The target is a bacterial cache domain-containing protein.

Target sequence: LLARVLEDQTTRTFEAGEMVLFSLSQTPLLQAGAADRDGTENAMRQVLTALTFARSVAVVDLEGQVLASTDPAASGIRIDTARLGPLPAARIQRIGPLFPGRGLESLSGDAAAASIPPGLAFIPLMYGFRDAAGTPLVLMALI

Starting minibinder sequence: GKEEEKELQKIFTSLFFLFVKFFAALKENGGEPKNLLSPEEWKELKKLAKEVEEYIPEKYGERKAKRFKRLINRILKYE

Backbone model:
């Protein structure tokens, strides 16, 4: 019984997150490729008020550039997408594996998979989309 | 076309903020149902969801349409 309750809450969490990111991806802010970084980050902070499981929200391009993020440590950095794993194609959502670290900043530079305390980990809930110019981008909520 | 894309962007913007308001209100109430959206907001959510439901299978695929409909139905249980 307890395991079924926990499984149901996890499913609802991921489904809610997917649809919130999907709808955000279709707004003018994200369809403009997050060119208005401040406006995009403001919309992303509203996601955090709604999705209690999410610690941060970000949008990245396929080269690993973080175009916008609610986490100041991640905004504007470049992450190593090979370490993140396959990024979802447009209209595809993926739940990535558990990564050590507080957030995307642990995937930048020479930050290798060094010893990180077990309590510092995240799971990226990712949604791929194309902006109005056709550029493939990935929205993520870090859980 | 361009006009359809602009209209869909407006609809999704409104839906995004209604989803945010709903989930934020649900969080504030500890998951207890009570007046999470106003009657006008419930009506708007249903209207916008119906409009998008006509477009989602064609533009985003049947799998996305089923997930969208499932979320809307779960939210509406709190009305």
């Amino acid at each position: 019984l307890l395991a079924r309750v926990l499984e149901d809450q996890t499913t609802r969490t991921f489904e809610a997150g997917e649809m919130v990111l999907f709808s955000l991806s279709q707004t003018p802010l994200l369809q403009a490729g997050a060119a208005d970084r401040d406006g995009t980050e403001n919309a992303m902070r509203q996601v955090l008020t709604a999705l209690t499981f999410a610690r941060s929200v970000a949008v990245v391009d396929l080269e690993g550039q973080v175009l916008a993020s609610t986490d100041p440590a991640a905004s504007g950095i470049r992450i190593d997408t090979a370490r993140l794993g396959p990024l979802p194609a447009a209209r595809i959502q993926r739940i990535g594996p558990l990564f050590p670290g507080r957030g995307l900043e642990s995937l930048s530079g020479d930050a290798a998979a060094a010893s990180i305390p077990p309590g510092l980990a995240f799971i990226p809930l990712m949604y791929g989309f194309r902006d109005a110019a056709g550029t493939p981008l990935v929205l993520m909520a870090l859980i | 076309g361009k006009e359809e894309e602009k209209e869909l962007q407006k609809i999704f913007t409104s839906l995004f903020f209604l989803f945010v308001k709903f989930f934020a209100a649900l969080k504030e109430n500890g998951g207890e149902p009570k007046n999470l959206l106003s009657p006008e907001e419930w009506k708007e959510l249903k209207k916008l969801a119906k409009e998008v439901e006509e477009y989602i299978p064609e533009k985003y695929g049947e799998r996305k349409a089923k997930r969208f409909k499932r979320l809307i139905n779960r939210i509406l249980k709190y009305e």

Every structure and outcome here is a computed prediction, and no affinity has been measured.

## Lysine at 67

The binder's Arg67 lies against the target's Glu18 and forms a salt bridge with it. What does R67K, which keeps the positive charge, do to the starting design?

The mutant is expected to be a stronger binder and becomes the incumbent, the best design so far. Lys67 keeps the bridge and also touches the target's Glu15 and Met19. Its slimmer tip probably fits this stretch of helix more easily, though neighbouring contacts shift too.

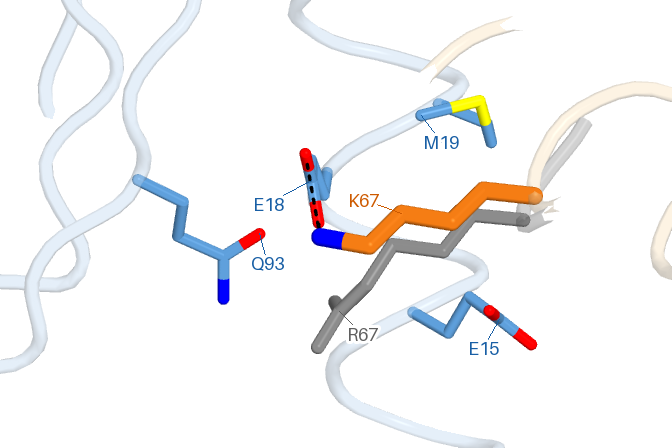
R67K near the target's Glu15, Glu18 and Met19, with the old side chain gray, the new one orange and target residues blue. Here and below, any dashes link polar atoms that lie close in one sampled model; only those that persist from model to model count as bonds in the text.

## Glutamine at 70

The binder's Arg70 pairs with the target's Glu15. Can R70Q do that job with a polar but neutral side chain?

This mutant is expected to be a much weaker binder. Gln70 finds no lasting contact with the target. The binder's Arg74 picks up a salt bridge to Glu15 without rescuing the design, which suggests that the charge is valuable at position 70 itself.

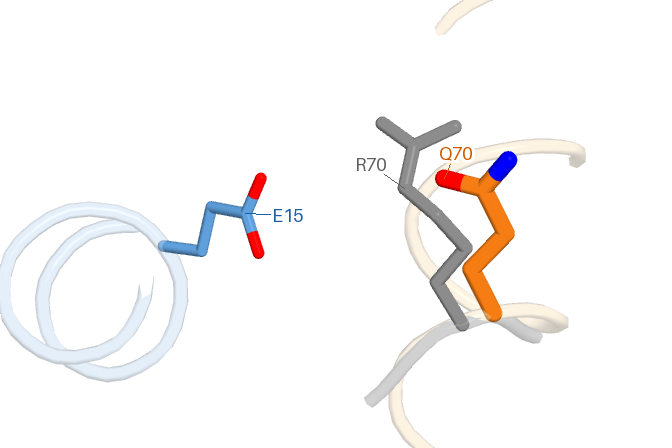
R70Q beside the target's Glu15.

## Asparagine at 67

The binder's Lys67 touches the target's Glu15, Glu18 and Met19, with a salt bridge to Glu18. How does K67N fare?

A far weaker binder is expected, so lysine stays. Asn67 only grazes Glu15, and the bridge is gone. Short and uncharged, asparagine probably lacks both the reach and the attraction this acidic patch calls for.

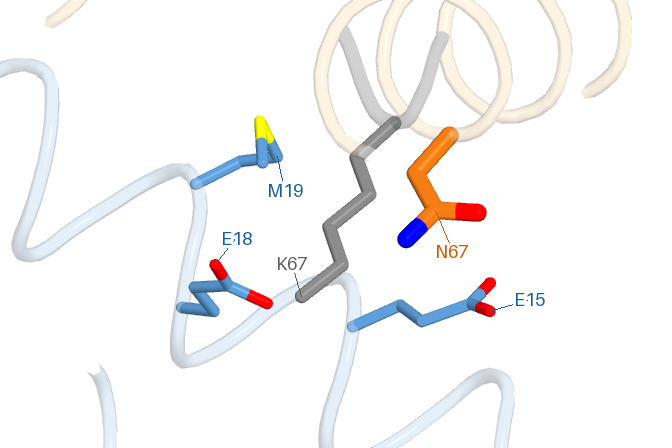
K67N with the target's Glu15, Glu18 and Met19.

## Aspartate at 12

On the binder's first helix, Phe12 rests against the target's Phe22, Ser23 and Gln26. What happens when F12D puts a small acid there?

The result is expected to be a much weaker binder. It cannot be placed reliably on the target, so its contacts are unknown. Plausibly, losing the ring removes an anchor, and a carboxylate is costly to bury beside the target's Phe22.

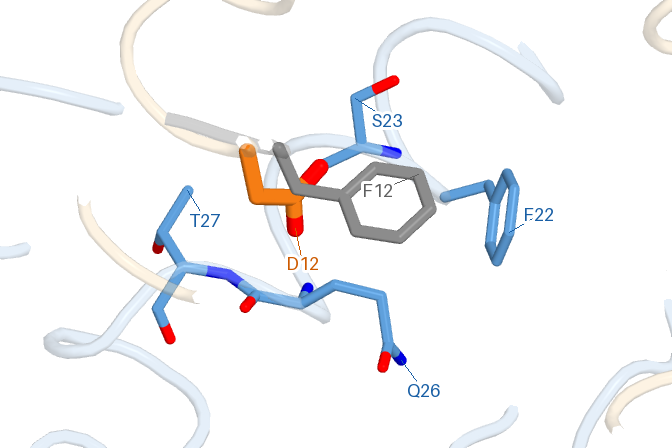
F12D laid onto the incumbent's pose, near the target's Phe22, Ser23 and Gln26.

## Tryptophan at 23

The binder's Phe23 sits against the target's Ala16, Val20 and Ala50. Does the larger ring of F23W help or hinder?

It hinders: the mutant is expected to be a far weaker binder. Trp23 keeps both alanines but loses the target's Val20, and the binder's Lys64 loses touch with the target's Met19 and Tyr127. The bulkier ring may sit poorly among these small side chains and disturb the fit farther away.

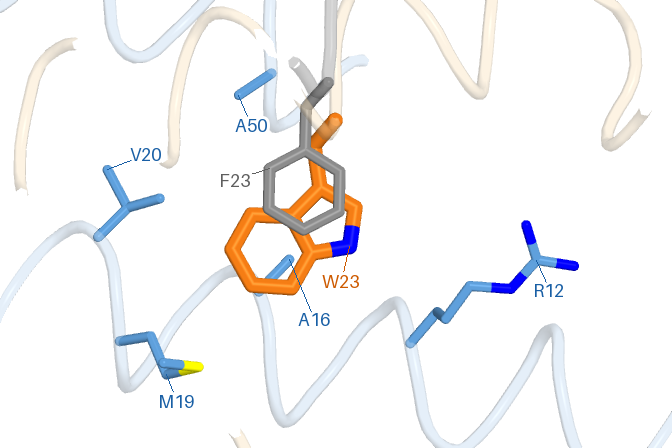
F23W among the target's Ala16, Val20 and Ala50.

## Serine at 12

F12S also replaces the binder ring that meets the target's Phe22, Ser23 and Gln26, this time with no charge. Is a small neutral residue accepted?

Again a much weaker binder is expected, and again its position on the target is uncertain. Charge alone therefore seems not to explain the aspartate result. Both swaps remove a large nonpolar surface, the likelier common cause.

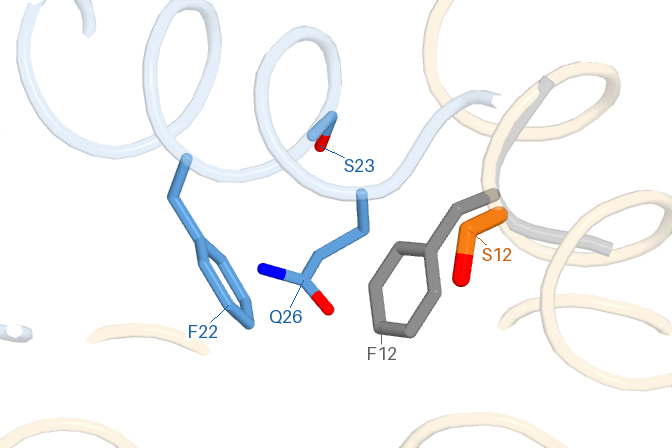
F12S superimposed on the incumbent's pose, with the target's Phe22, Ser23 and Gln26.

## Threonine at 16

The binder's Phe16 nestles among the target's Val20, Ser23, Leu24, Ala43 and Val47. What comes of F16T, which offers a hydroxyl in place of the ring?

The mutant is expected to be a far weaker binder. Thr16 makes a hydrogen bond to the target's Ser23 but gives up the ring's close packing. That bond is apparently poor payment for leaving a largely hydrophobic pocket unfilled.

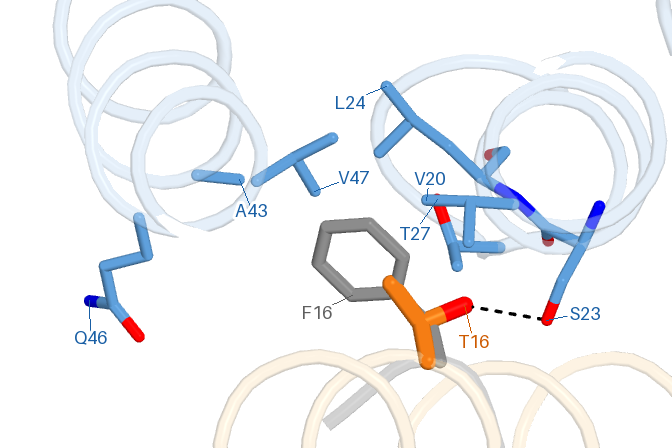
F16T amid the target's Val20, Ser23, Leu24, Ala43 and Val47.

## Serine at 24

The binder's Ala24 touches the target's Thr49. How does the hydroxyl added by A24S change things?

This design is expected to be a stronger binder, and it takes over as incumbent with R67K/A24S. Ser24 stays against Thr49 and forms hydrogen bonds to both its side chain and its backbone. The likely advantage is that new polar bonds come without sacrificing the existing contact.

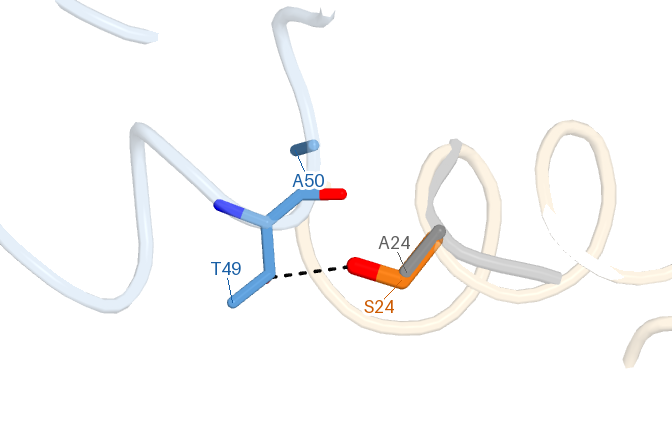
A24S next to the target's Thr49 and Ala50.

## Valine at 13

The binder's Thr13 only brushes the target's Thr27 and Pro28. T13V keeps nearly the same shape, with a methyl replacing the hydroxyl. How much does that matter?

A great deal, it seems: a much weaker binder is expected, and threonine is kept. No dependable arrangement of the complex emerges. The faint original contacts do not explain so large an effect.

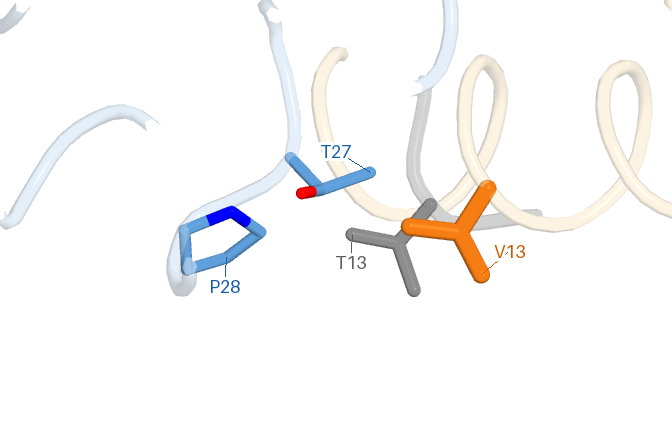
T13V near the target's Thr27 and Pro28.

## Leucine at 12

With F12L, the binder side chain facing the target's Phe22, Ser23 and Gln26 stays hydrophobic but loses its ring. Will leucine serve?

The mutant is expected to be a weaker binder, though the drop is smaller than with aspartate or serine. Leu12 holds on to Phe22 and Gln26 but loses Ser23, and new hydrogen bonds from the binder's Gln9 do not make up the difference. Nonpolar bulk seems to do part of the work, with the broad ring doing it best.

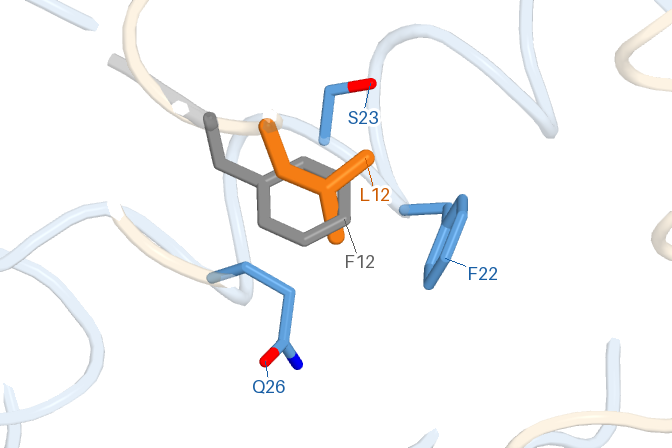
F12L against the target's Phe22, Ser23 and Gln26.

## Leucine at 27

The binder's Lys27 leans on Thr52, in a loop of the target, and has no salt bridge across the interface. What if K27L removes its charge?

The outcome is expected to be a far weaker binder. Leu27 still touches Thr52, while the binder's distant Lys64 loses a hydrogen bond to the backbone of the target's Arg91. These contacts leave the size of the loss unexplained.

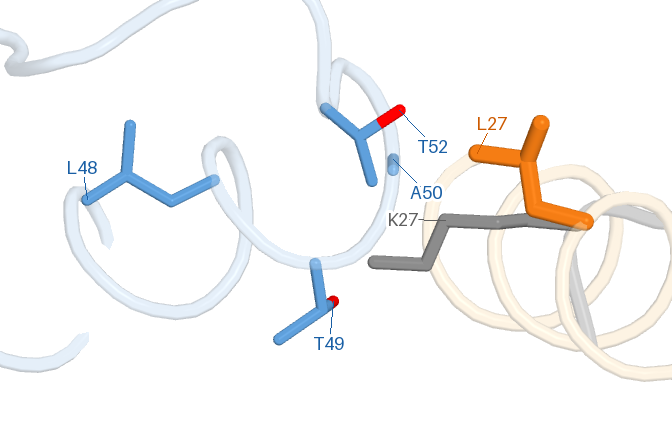
K27L near the target's Thr49, Ala50 and Thr52.

## Valine at 24

The binder's Ser24 touches the target's Thr49 and hydrogen-bonds to it. How does S24V, larger and nonpolar, compare?

It is expected to be a much weaker binder, and serine stays. Val24 contacts the target's Thr49 and Ala50, but its side chain cannot form hydrogen bonds. Alanine could not either and was tolerated, so valine's branching may carry an extra cost, through crowding or a poorer fit to a helix.

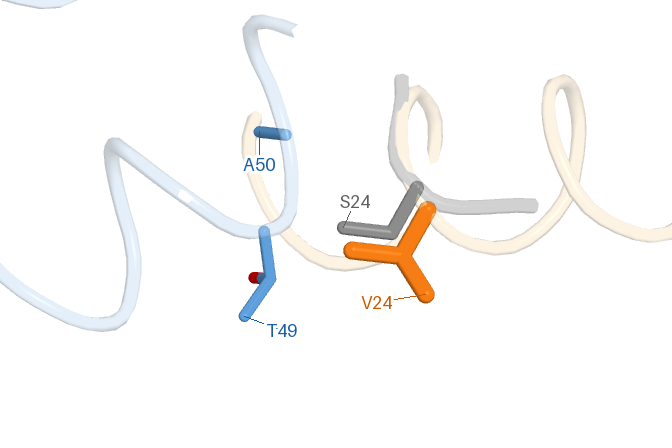
S24V beside the target's Thr49 and Ala50.

## Arginine at 67

The binder's Lys67 spans the target's Glu15, Glu18 and Met19 and pairs with Glu18. Now that Ser24 is present, what does going back with K67R do?

The reversal is expected to give a weaker binder. Arg67 retains the salt bridge but loses the snug contacts along the target helix. As in the first comparison, lysine's advantage appears to lie in fit, since both carry the same charge.

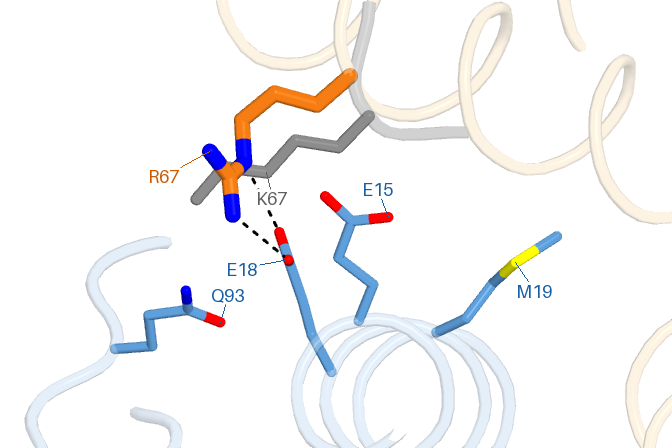
K67R with the target's Glu15, Glu18 and Met19.

## Methionine at 64

The binder's Lys64 lies against the target's Met19, Phe22 and Tyr127, forms a salt bridge with Glu18 and hydrogen-bonds to the backbone of Arg91. What follows when K64M puts a nonpolar chain of similar length there?

The mutant is expected to be a stronger binder, making R67K/A24S/K64M the incumbent. Met64 gives up the polar bonds and keeps the contacts with Met19, Phe22 and Tyr127. Methionine probably suits this hydrophobic, aromatic patch because it covers it without stripping water from a charge. The binder's Lys67 still pairs with Glu18.

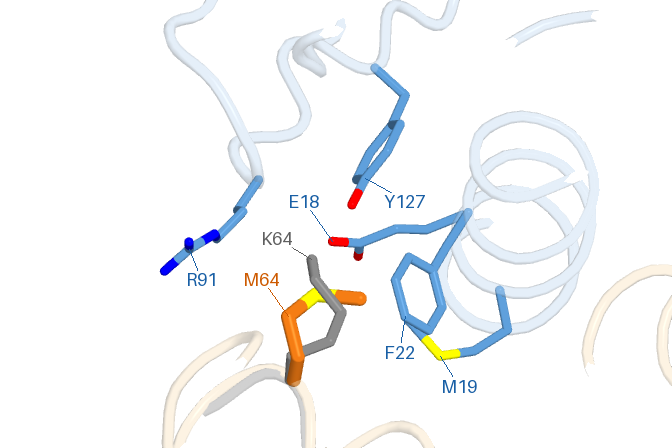
K64M among the target's Glu18, Met19, Phe22, Arg91 and Tyr127.

## Arginine at 46

Lys46, on the binder's second helix, makes no persistent contact with the target. Does K46R make a difference?

The mutant is expected to be about as strong a binder as the incumbent, and the swap is not kept. Arg46 does not engage the target either. Exchanging like charges away from the interface presumably leaves little to gain or lose.

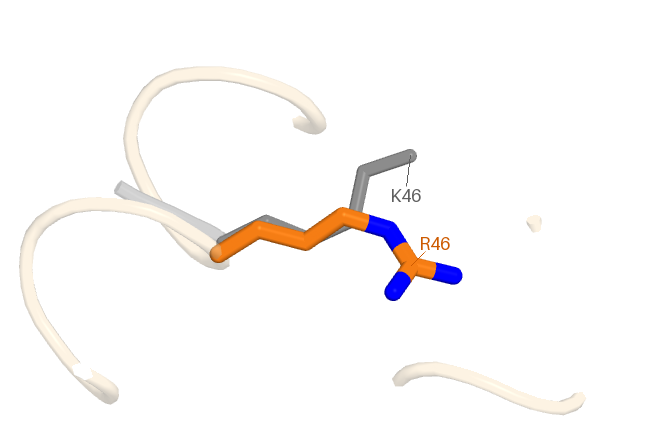
K46R, with no target residue close enough to be drawn.

## Isoleucine at 16

The binder's Phe16 now touches the target's Val20, Ser23, Leu24, Ala43, Gln46 and Val47. Can the branched hydrocarbon of F16I fill that space?

A weaker binder is expected, though the loss is milder than with threonine. Ile16 reaches Ser23, Leu24 and Val47 but misses the rest. The pocket seems to reward both hydrophobicity and size, and phenylalanine stays.

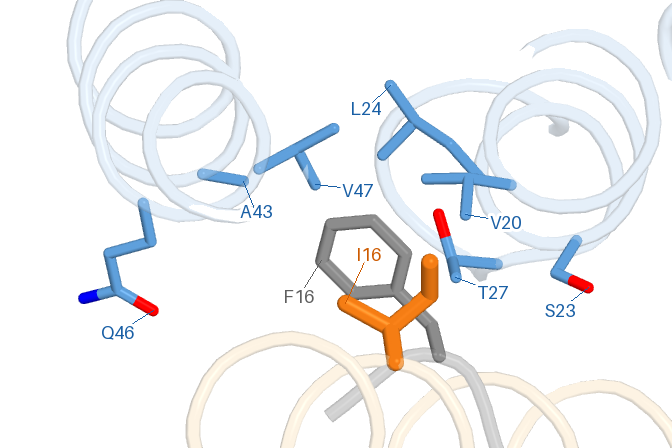
F16I surrounded by the target's Val20, Ser23, Leu24, Ala43, Gln46 and Val47.

## What the target wants

The best design overall carries R67K/A24S/K64M. Its interface is modelled with confidence, and it is expected to be a much stronger binder than the starting design.

Final sequence: GKEEEKELQKIFTSLFFLFVKFFSALKENGGEPKNLLSPEEWKELKKLAKEVEEYIPEKYGERMAKKFKRLINRILKYE

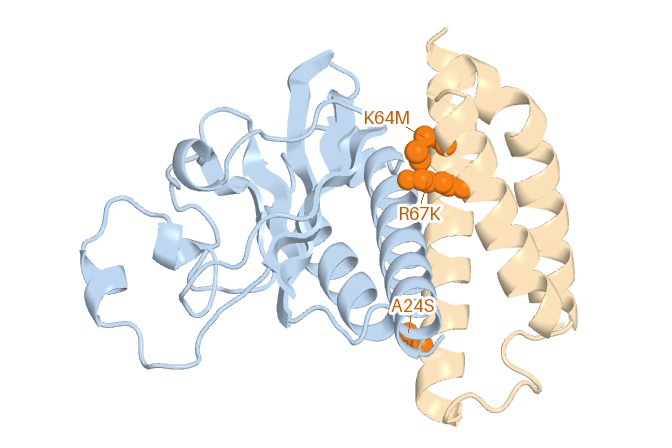
The final complex, with the target pale blue, the binder pale orange and the side chains that differ from the start as orange spheres.

On the binder's first helix, the predictions favor phenylalanine at positions 12, 16 and 23: the first beside the target's Phe22, the next in the pocket around Leu24 and Val47, and the last against Ala16, Val20 and Ala50. Smaller residues at 12 or 16 are to be avoided, especially polar ones, as is tryptophan at 23. Position 24 does best with serine, small enough to sit against the target's Thr49 and able to hydrogen-bond to it. The binder's Thr13 and Lys27 are worth keeping, since the hydrophobic replacements tried there fare badly for unclear reasons.

On the third helix, the predictions favor methionine at 64 against the target's Met19, Phe22 and Tyr127, followed by positive charges facing its glutamates: lysine at 67 for Glu18 and arginine at 70 for Glu15. Neutral amides at those charged positions are predicted to weaken binding sharply.